Editing a nanobody against phage P2 GpU

A lone aspartate, set in a loop between two strands, was the only acidic residue in the site this nanobody covered on its target, phage P2 GpU from Bilophila. No experiment was done: the structures and all effects on binding were computed.

Target sequence, possibly a single domain of the protein: MRVGTLGNVVFEVSDTRVFTPSQVTRERKARIEEHQVQGALPCVEFIAPELGTFSISMTLSAALGVNPMREADSLGAMCKRGEVNRLILGGLNWGKVIIESVTQDWRNSGPGGVHTIGLTLALKEYH

Starting nanobody, numbered sequentially along the chain: DVQLVESGGGLVQPGGSLRLSCAASESISDIEVMAWYRQGPGEQRELVAVIMSSGRAPYADSVKGRFTISRDNAKNMVYLLMSNLRPEDTAVYYCNRLFGNPWGQGTQVTVSS

Predicted starting complex, target first:
């Protein structure tokens, strides 16, 4: 079954392929400044909203029917091109995002290649 | 919100076995995919196994052949039978549906001699 997309990248779970986030966090931010006042409590000022971010972690594993290096390289290329894509997860449309970074943790590598990659996507809202 | 309570963890020697249980507060019969995850100290949560409503169960490479996931929809339970445990299996184990919230507190599994 399809569980989401990032542009043309399809997240899915089936009996032959498990390509899905294991952890998703979302941060909504506001820029707030604290102004020191001599001899008094500081004042707090709301300056502006900031663009939200997502952190998406997943395990890319050959045993889960995923080519780890191919998928990691594809996501890395999207990041390097500055691709803006729509993020859909859990049936919800989270809007347009850009990939700020792709972090790879290589596991179980050997002569036959890398069998497992722990992968983290850092995404930012895009306007 | 589906509350999840993991149990069955403990201290075990390498090569040992444990059976983890996950009790859901609501029916899981309509949930297509339930999963076990684990998180070691200072690590991100990683997927260990999934159990689909069809009964099919893909496993992460590191646990395939040693772990068995199952579900009992009538009892709202998900299980993880772990055998031939290794020190690298040491982690807090969690169950959830895909994109589920909230998470349970998990159950600690410690494998050491």
């Amino acid at each position: 079954m399809r569980v989401g997309t990032l542009g043309n990248v399809v997240f899915e779970v089936s009996d032959t392929r498990v390509f899905t986030p294991s952890q998703v966090t979302r941060e909504r931010k506001a820029r707030i400044e604290e102004h020191q006042v001599q001899g008094a409590l500081p004042c707090v000022e709301f300056i502006a909203p900031e663009l939200g971010t997502f952190s998406i972690s997943m395990t890319l594993s050959a045993a889960l029917g995923v080519n780890p290096m191919r998928e990691a390289d594809s996501l890395g290329a999207m990041c390097k091109r500055g691709e803006v894509n729509r993020l859909i997860l859990g049936g919800l449309n989270w809007g347009k995002v850009i990939i700020e970074s792709v972090t790879q943790d290589w596991r179980n590598s050997g002569p036959g290649g890398v069998h497992t990659i722990g992968l983290t996507l850092a995404l930012k809202e895009y306007h | 919100d589906v509350q999840l309570v993991e149990s069955g963890g403990g201290l075990v020697q390498p090569g040992g076995s444990l059976r983890l249980s996950c009790a859901a507060s609501e029916s899981i019969s309509d949930i297509e995919v339930m999963a076990w995850y684990r998180q070691g100290p200072g690590e991100q949560r990683e997927l260990v196994a999934v159990i689909m409503s069809s009964g099919r169960a893909p496993y992460a490479d590191s646990v395939k052949g040693r772990f068995t996931i199952s579900r009992d929809n009538a009892k709202n339970m998900v299980y993880l039978l772990m055998s031939n445990l290794r020190p690298e299996d040491t982690a807090v184990y969690y169950c959830n549906r895909l994109f589920g919230n909230p998470w349970g507190q998990g159950t600690q599994v410690t494998v050491s001699s």

The aspartate was target D15. In the starting model, CDR2 of the binder surrounded it, with R56 forming a salt bridge, M52 against target S14 and D15, and P58 on target V18. Binder E32 and V33 in CDR1 covered target M1. In CDR3, L98 met target V13, while F99 lay among target V3, P21, L89 and G90. The framework added hydrogen bonds and a salt bridge.

1. The L98G, F99Y variant was predicted to be less able to bind than the starting design. It could not be placed reliably, so its contacts were unknown. Glycine removed the binder side chain that had covered target V13, and tyrosine added a hydroxyl where F99 had enjoyed nonpolar surroundings. Either could have been costly.

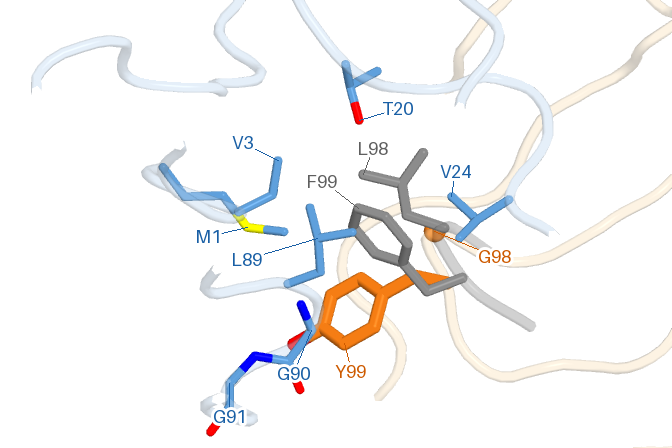
Binder L98G and F99Y laid onto the earlier pose near target V3, V24 and L89, with old side chains gray, new ones orange and target residues blue. Throughout, dashed lines are the polar contacts of just the one model drawn; a bond that most other predictions lack is treated as absent in the text.

2. Relative to the start, E32Y with P58N weakened the modelled association. Binder E32 had rested on target M1 and P58 on target V18, and the variant found no dependable position. A polar asparagine may have been a poor partner for valine, but the tyrosine could equally have been responsible.

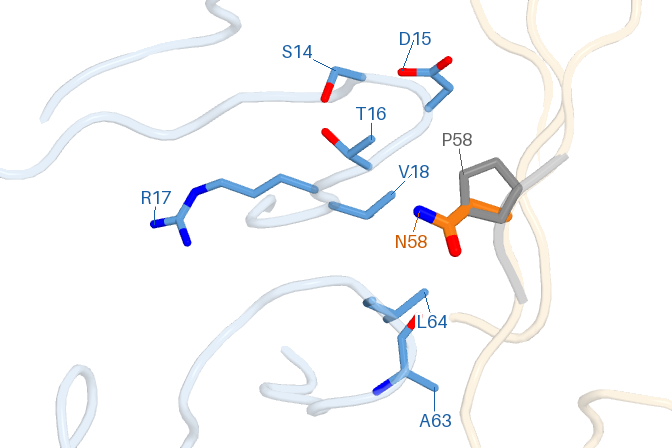
Binder P58N laid onto the earlier pose near target D15, V18 and L64.

3. With M52Y alone, predicted affinity was lost. The binder's flexible methionine had fitted against target S14 and D15, whereas the tyrosine variant gave no trustworthy complex. I would infer that a broad, rigid ring was hard to accommodate there.

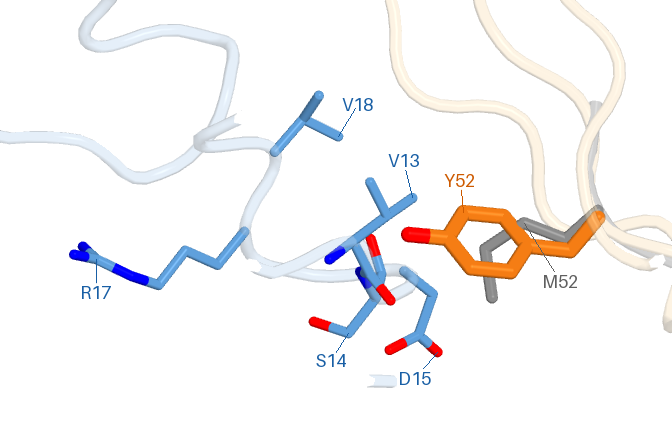
Binder M52Y laid onto the earlier pose beside target V13, S14 and D15.

4. The R56W, F99I variant showed essentially no change in computed affinity, and the start remained the current lead. The pose, however, was different. Binder position 56 left target D15, its tryptophan hydrogen bonding to the backbone of target P21 and lying against S22 and V24. Binder I99 sat by target T16 and L64, away from the phenylalanine's patch. This tie therefore said little about either side chain in the original arrangement.

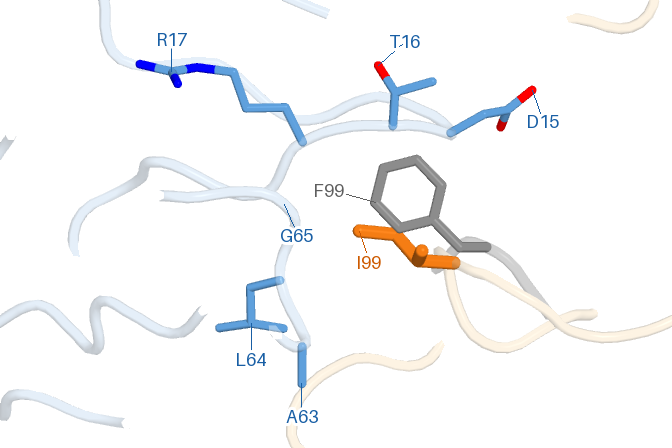
Binder F99I near target T16, A63 and L64, with the old binder laid onto the new pose.

5. With R56L, expected affinity was lower than the current lead's, and the placement became uncertain. Leucine could offer target D15 neither the charge nor the hydrogen bond donors of the binder's arginine, which suggested that a purely nonpolar group was ill suited to facing the carboxylate.

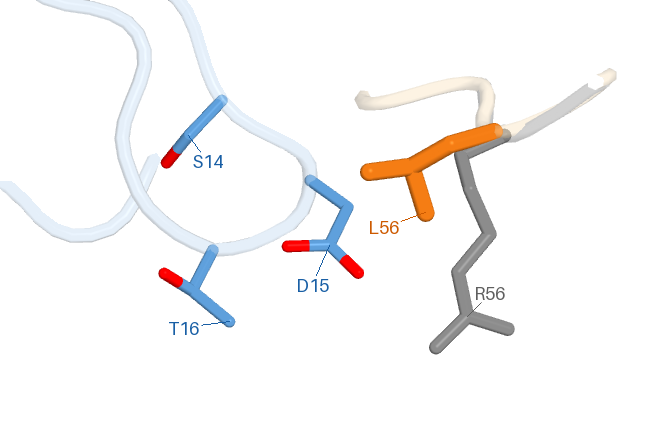
Binder R56L laid onto the earlier pose near target S14, D15 and T16.

6. The P58V, F99W variant was predicted to bind less well. No convincing pose replaced the one with binder P58 on target V18 and F99 in its hydrophobic patch. Both edits stayed largely nonpolar, so shape may have mattered, whether through the larger indole or the loss of proline's backbone constraint.

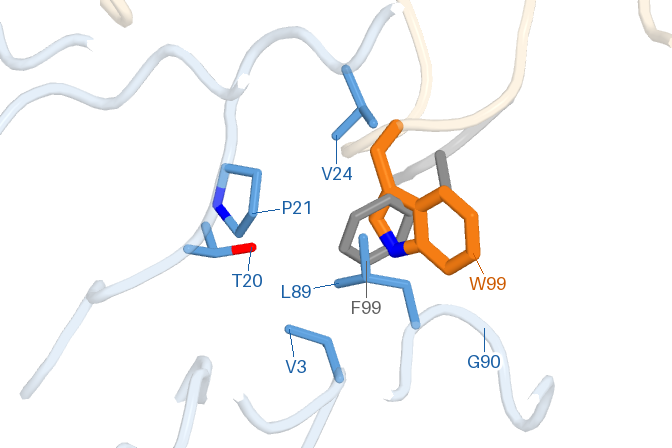
Binder F99W among target V3, P21, L89 and G90.

7. Together, L98F and F99Y weakened the computed association, again leaving the binder's position unresolved. They put a ring where binder L98 had met target V13, and a hydroxyl into the neighboring patch. F99Y had now appeared in two poorer variants, making it a suspect, though it was never tested alone.

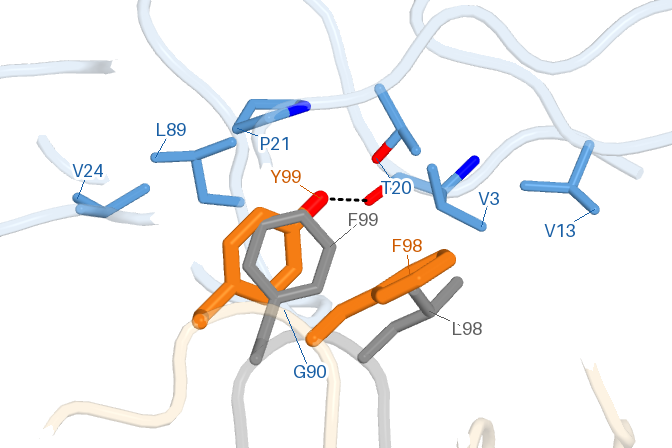
Binder L98F and F99Y near target V3, V13, P21 and L89.

8. With R56K and L98P, predicted affinity was gained, and both edits passed into the current lead. Binder K56 still touched target D15 but lacked arginine's salt bridge, while P98 kept leucine's contact with target V13. These contacts did not explain the gain. Proline may have stiffened CDR3 next to F99, but the two edits could not be separated.

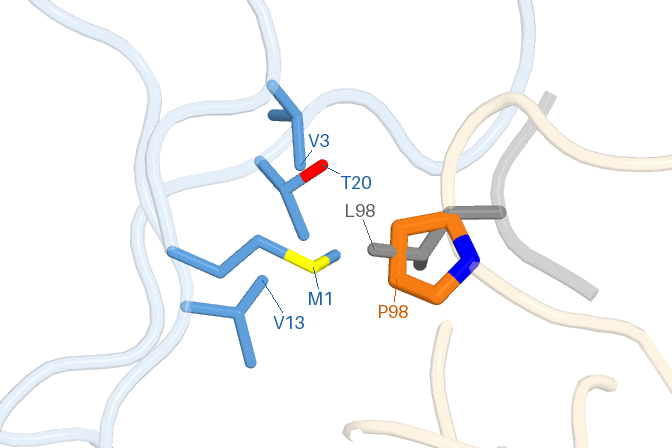
Binder L98P near target M1, V3 and V13.

9. Y59F with P98T brought a large loss in modelled affinity, with no credible placement. Binder Y59 had only grazed target A63 and L64, and P98 had lain on target V13. Threonine would have loosened the backbone and added polarity beside that valine, although losing the tyrosine hydroxyl may also have contributed.

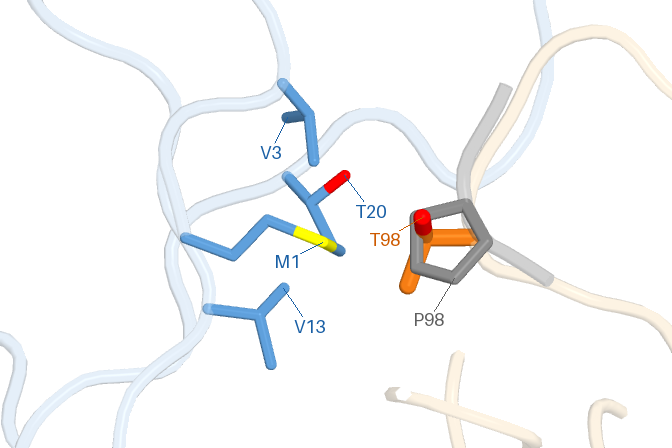
Binder P98T near target V3, V13 and T20.

10. With Y59V and P98Y, expected affinity was about the same, so the current lead stayed. Binder Y98 reached beyond target V13 to M1 and V3, while V59 made no consistent contact. Binder E32 and V33 picked up target S14, but E32 also approached the like charge of D15. Meanwhile binder M52, K56 and P58 lost their contacts with target S14, D15 and V18, respectively. The gains seemed to be offset by those CDR2 losses and the repulsion.

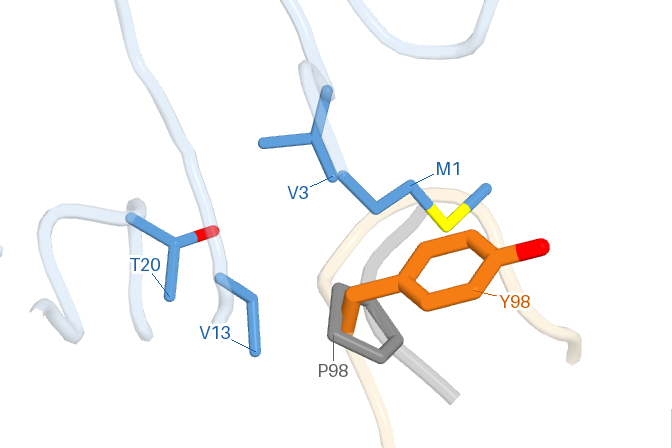
Binder P98Y near target M1, V3 and V13.

11. The K56L, F99N variant was predicted to be far less able to bind, and it settled into no reliable pose. Leucine again removed the binder's positive charge beside target D15. Asparagine put a small polar amide where F99 had covered target V3, P21, V24, L89 and G90. Both looked like chemical mismatches.

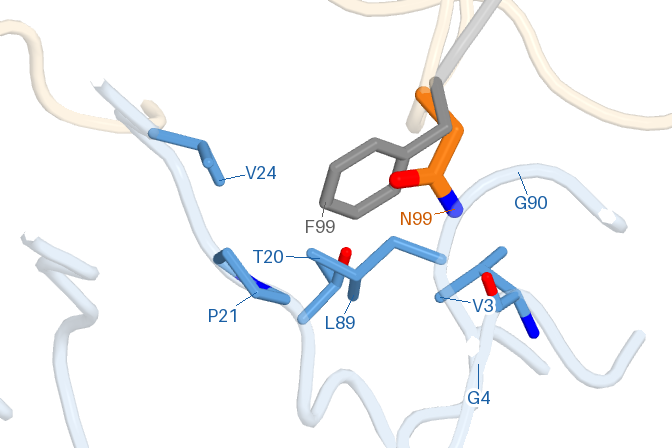
Binder F99N laid onto the earlier pose among target V3, P21, V24 and L89.

12. Relative to the current lead, M52F with K56R weakened the modelled association. Binder F52 spread from target S14 onto V13 and D15, R56 hydrogen bonded to the D15 backbone, and L47 met target L64. Yet binder P58 lost target V18. Added contacts were not enough, and as in step 3 a ring at 52 may have fitted badly, though the arginine could have shared the blame.

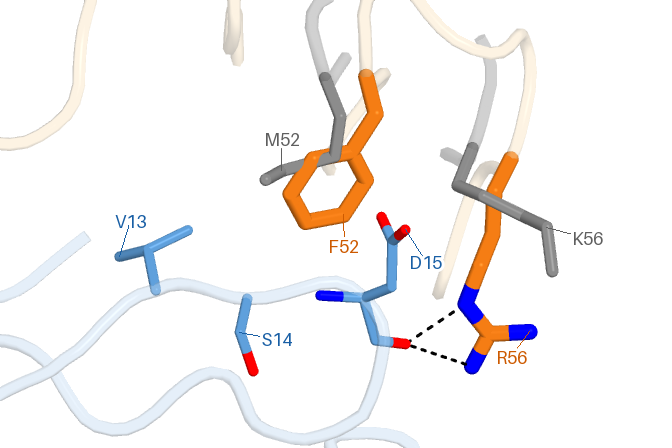
Binder M52F and K56R beside target V13, S14 and D15.

13. P58K and Y59M produced a large gain in predicted affinity, and both were carried forward. Where proline had touched only target V18, binder K58 extended across D15, T16, V18 and L64. Binder K56 formed a salt bridge with target D15, and V50 met target V13. M59, like the tyrosine, merely brushed target A63 and L64. The contacts pointed to lysine's reach and charge, without isolating its effect.

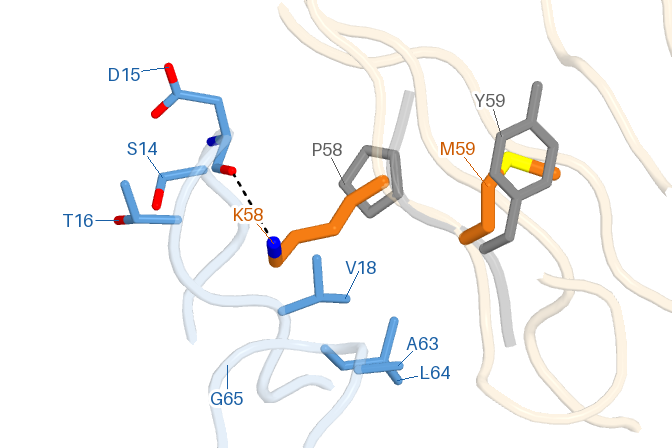
Binder P58K and Y59M near target D15, T16, V18, A63 and L64.

14. K58S with M59W gave a large loss in computed affinity. The short serine only skimmed the target surface that binder K58 had covered, and W59 remained marginal at target A63 and L64. Binder M52 lost its contact with target D15, and K56 its salt bridge. Shortening 58 probably left that side of the interface underfilled, with no compensation from the tryptophan.

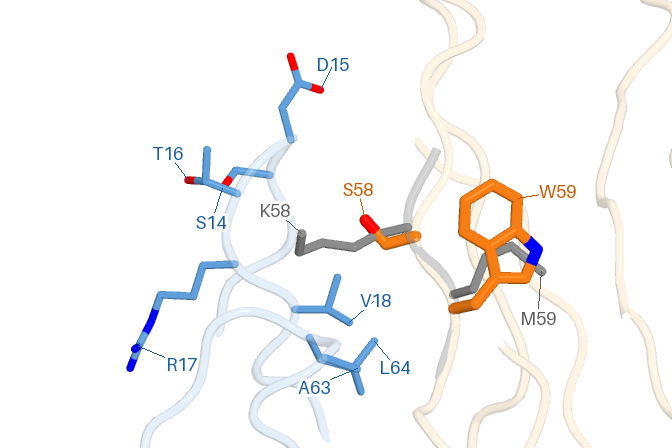
Binder K58S and M59W near target D15, V18, A63 and L64.

15. With E32V and K58M, expected affinity was far lower than the current lead's. Binder V32 still touched target M1, and M58 covered the same residues as lysine, so the contacts gave no explanation. Methionine lacked a polar tip to offer the target's D15 loop, but removing the glutamate might have mattered too.

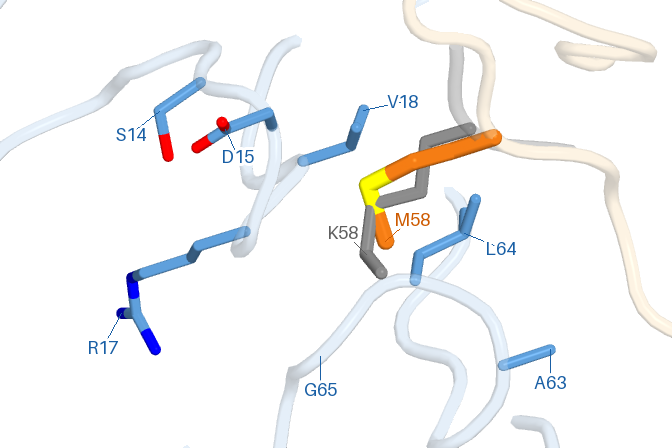
Binder K58M near target D15, V18 and L64.

16. The K58H variant was predicted to be better able to bind and became the current lead. Binder H58 kept contact with target D15, T16 and V18, gave up L64, and hydrogen bonded to the backbone of S14 and D15. Binder S54 also gained a hydrogen bond to D15. The new bonds apparently outweighed the loss of the K56 salt bridge and of the contacts from binder V50 to target V13 and binder M52 to target D15.

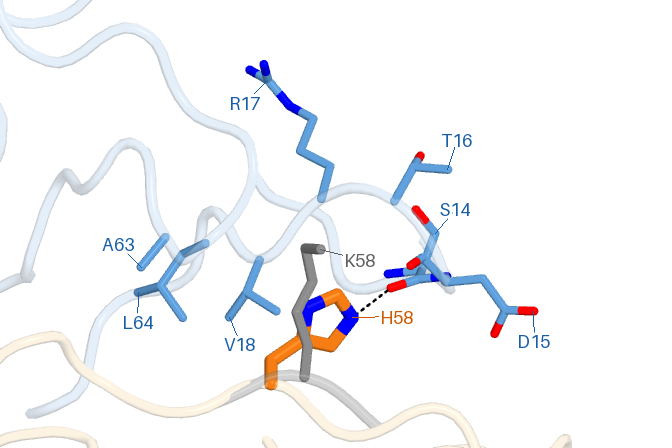
Binder K58H beside target S14, D15, T16 and V18.

The best design overall carried R56K, P58H, Y59M and L98P. It was predicted to bind far better than the start, with a confidently modelled interface.

Final sequence: DVQLVESGGGLVQPGGSLRLSCAASESISDIEVMAWYRQGPGEQRELVAVIMSSGKAHMADSVKGRFTISRDNAKNMVYLLMSNLRPEDTAVYYCNRPFGNPWGQGTQVTVSS

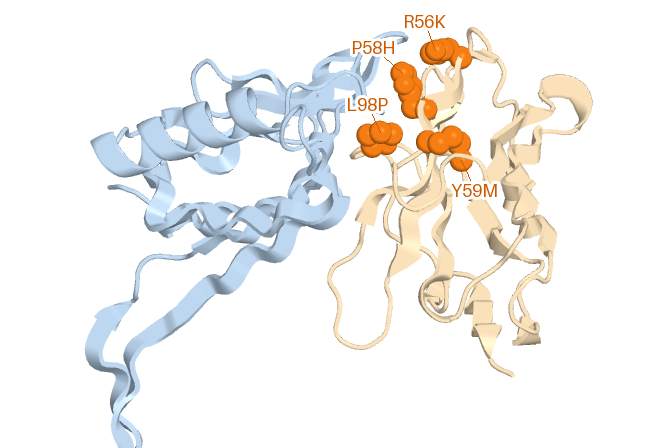
The final complex, with the target pale blue, the binder pale orange and side chains that differ from the start as orange spheres.

The predictions favored a binder that met the target's D15 loop with polar groups. Histidine at binder 58, covering target V18 while bonding to the loop backbone, had the clearest support, and S54 and K56 flanked the aspartate without a salt bridge being required. Methionine was preferred at binder 52. In CDR3, the models favored phenylalanine at 99 for the hydrophobic patch around target V3 and L89, with proline before it, although neither position was edited alone. Binder 59 stayed peripheral.

The final model also kept binder E32 and V33 on target M1, and untested framework contacts: binder Y37 and R45 at target S22, Q44 hydrogen bonded to target S57 and T120, and E46 paired with target R107. The predictions argued against tyrosine at binder 52 and leucine at 56 and, more tentatively, against phenylalanine at 52, a short or wholly nonpolar side chain at 58, and a polar or bulkier one at 99.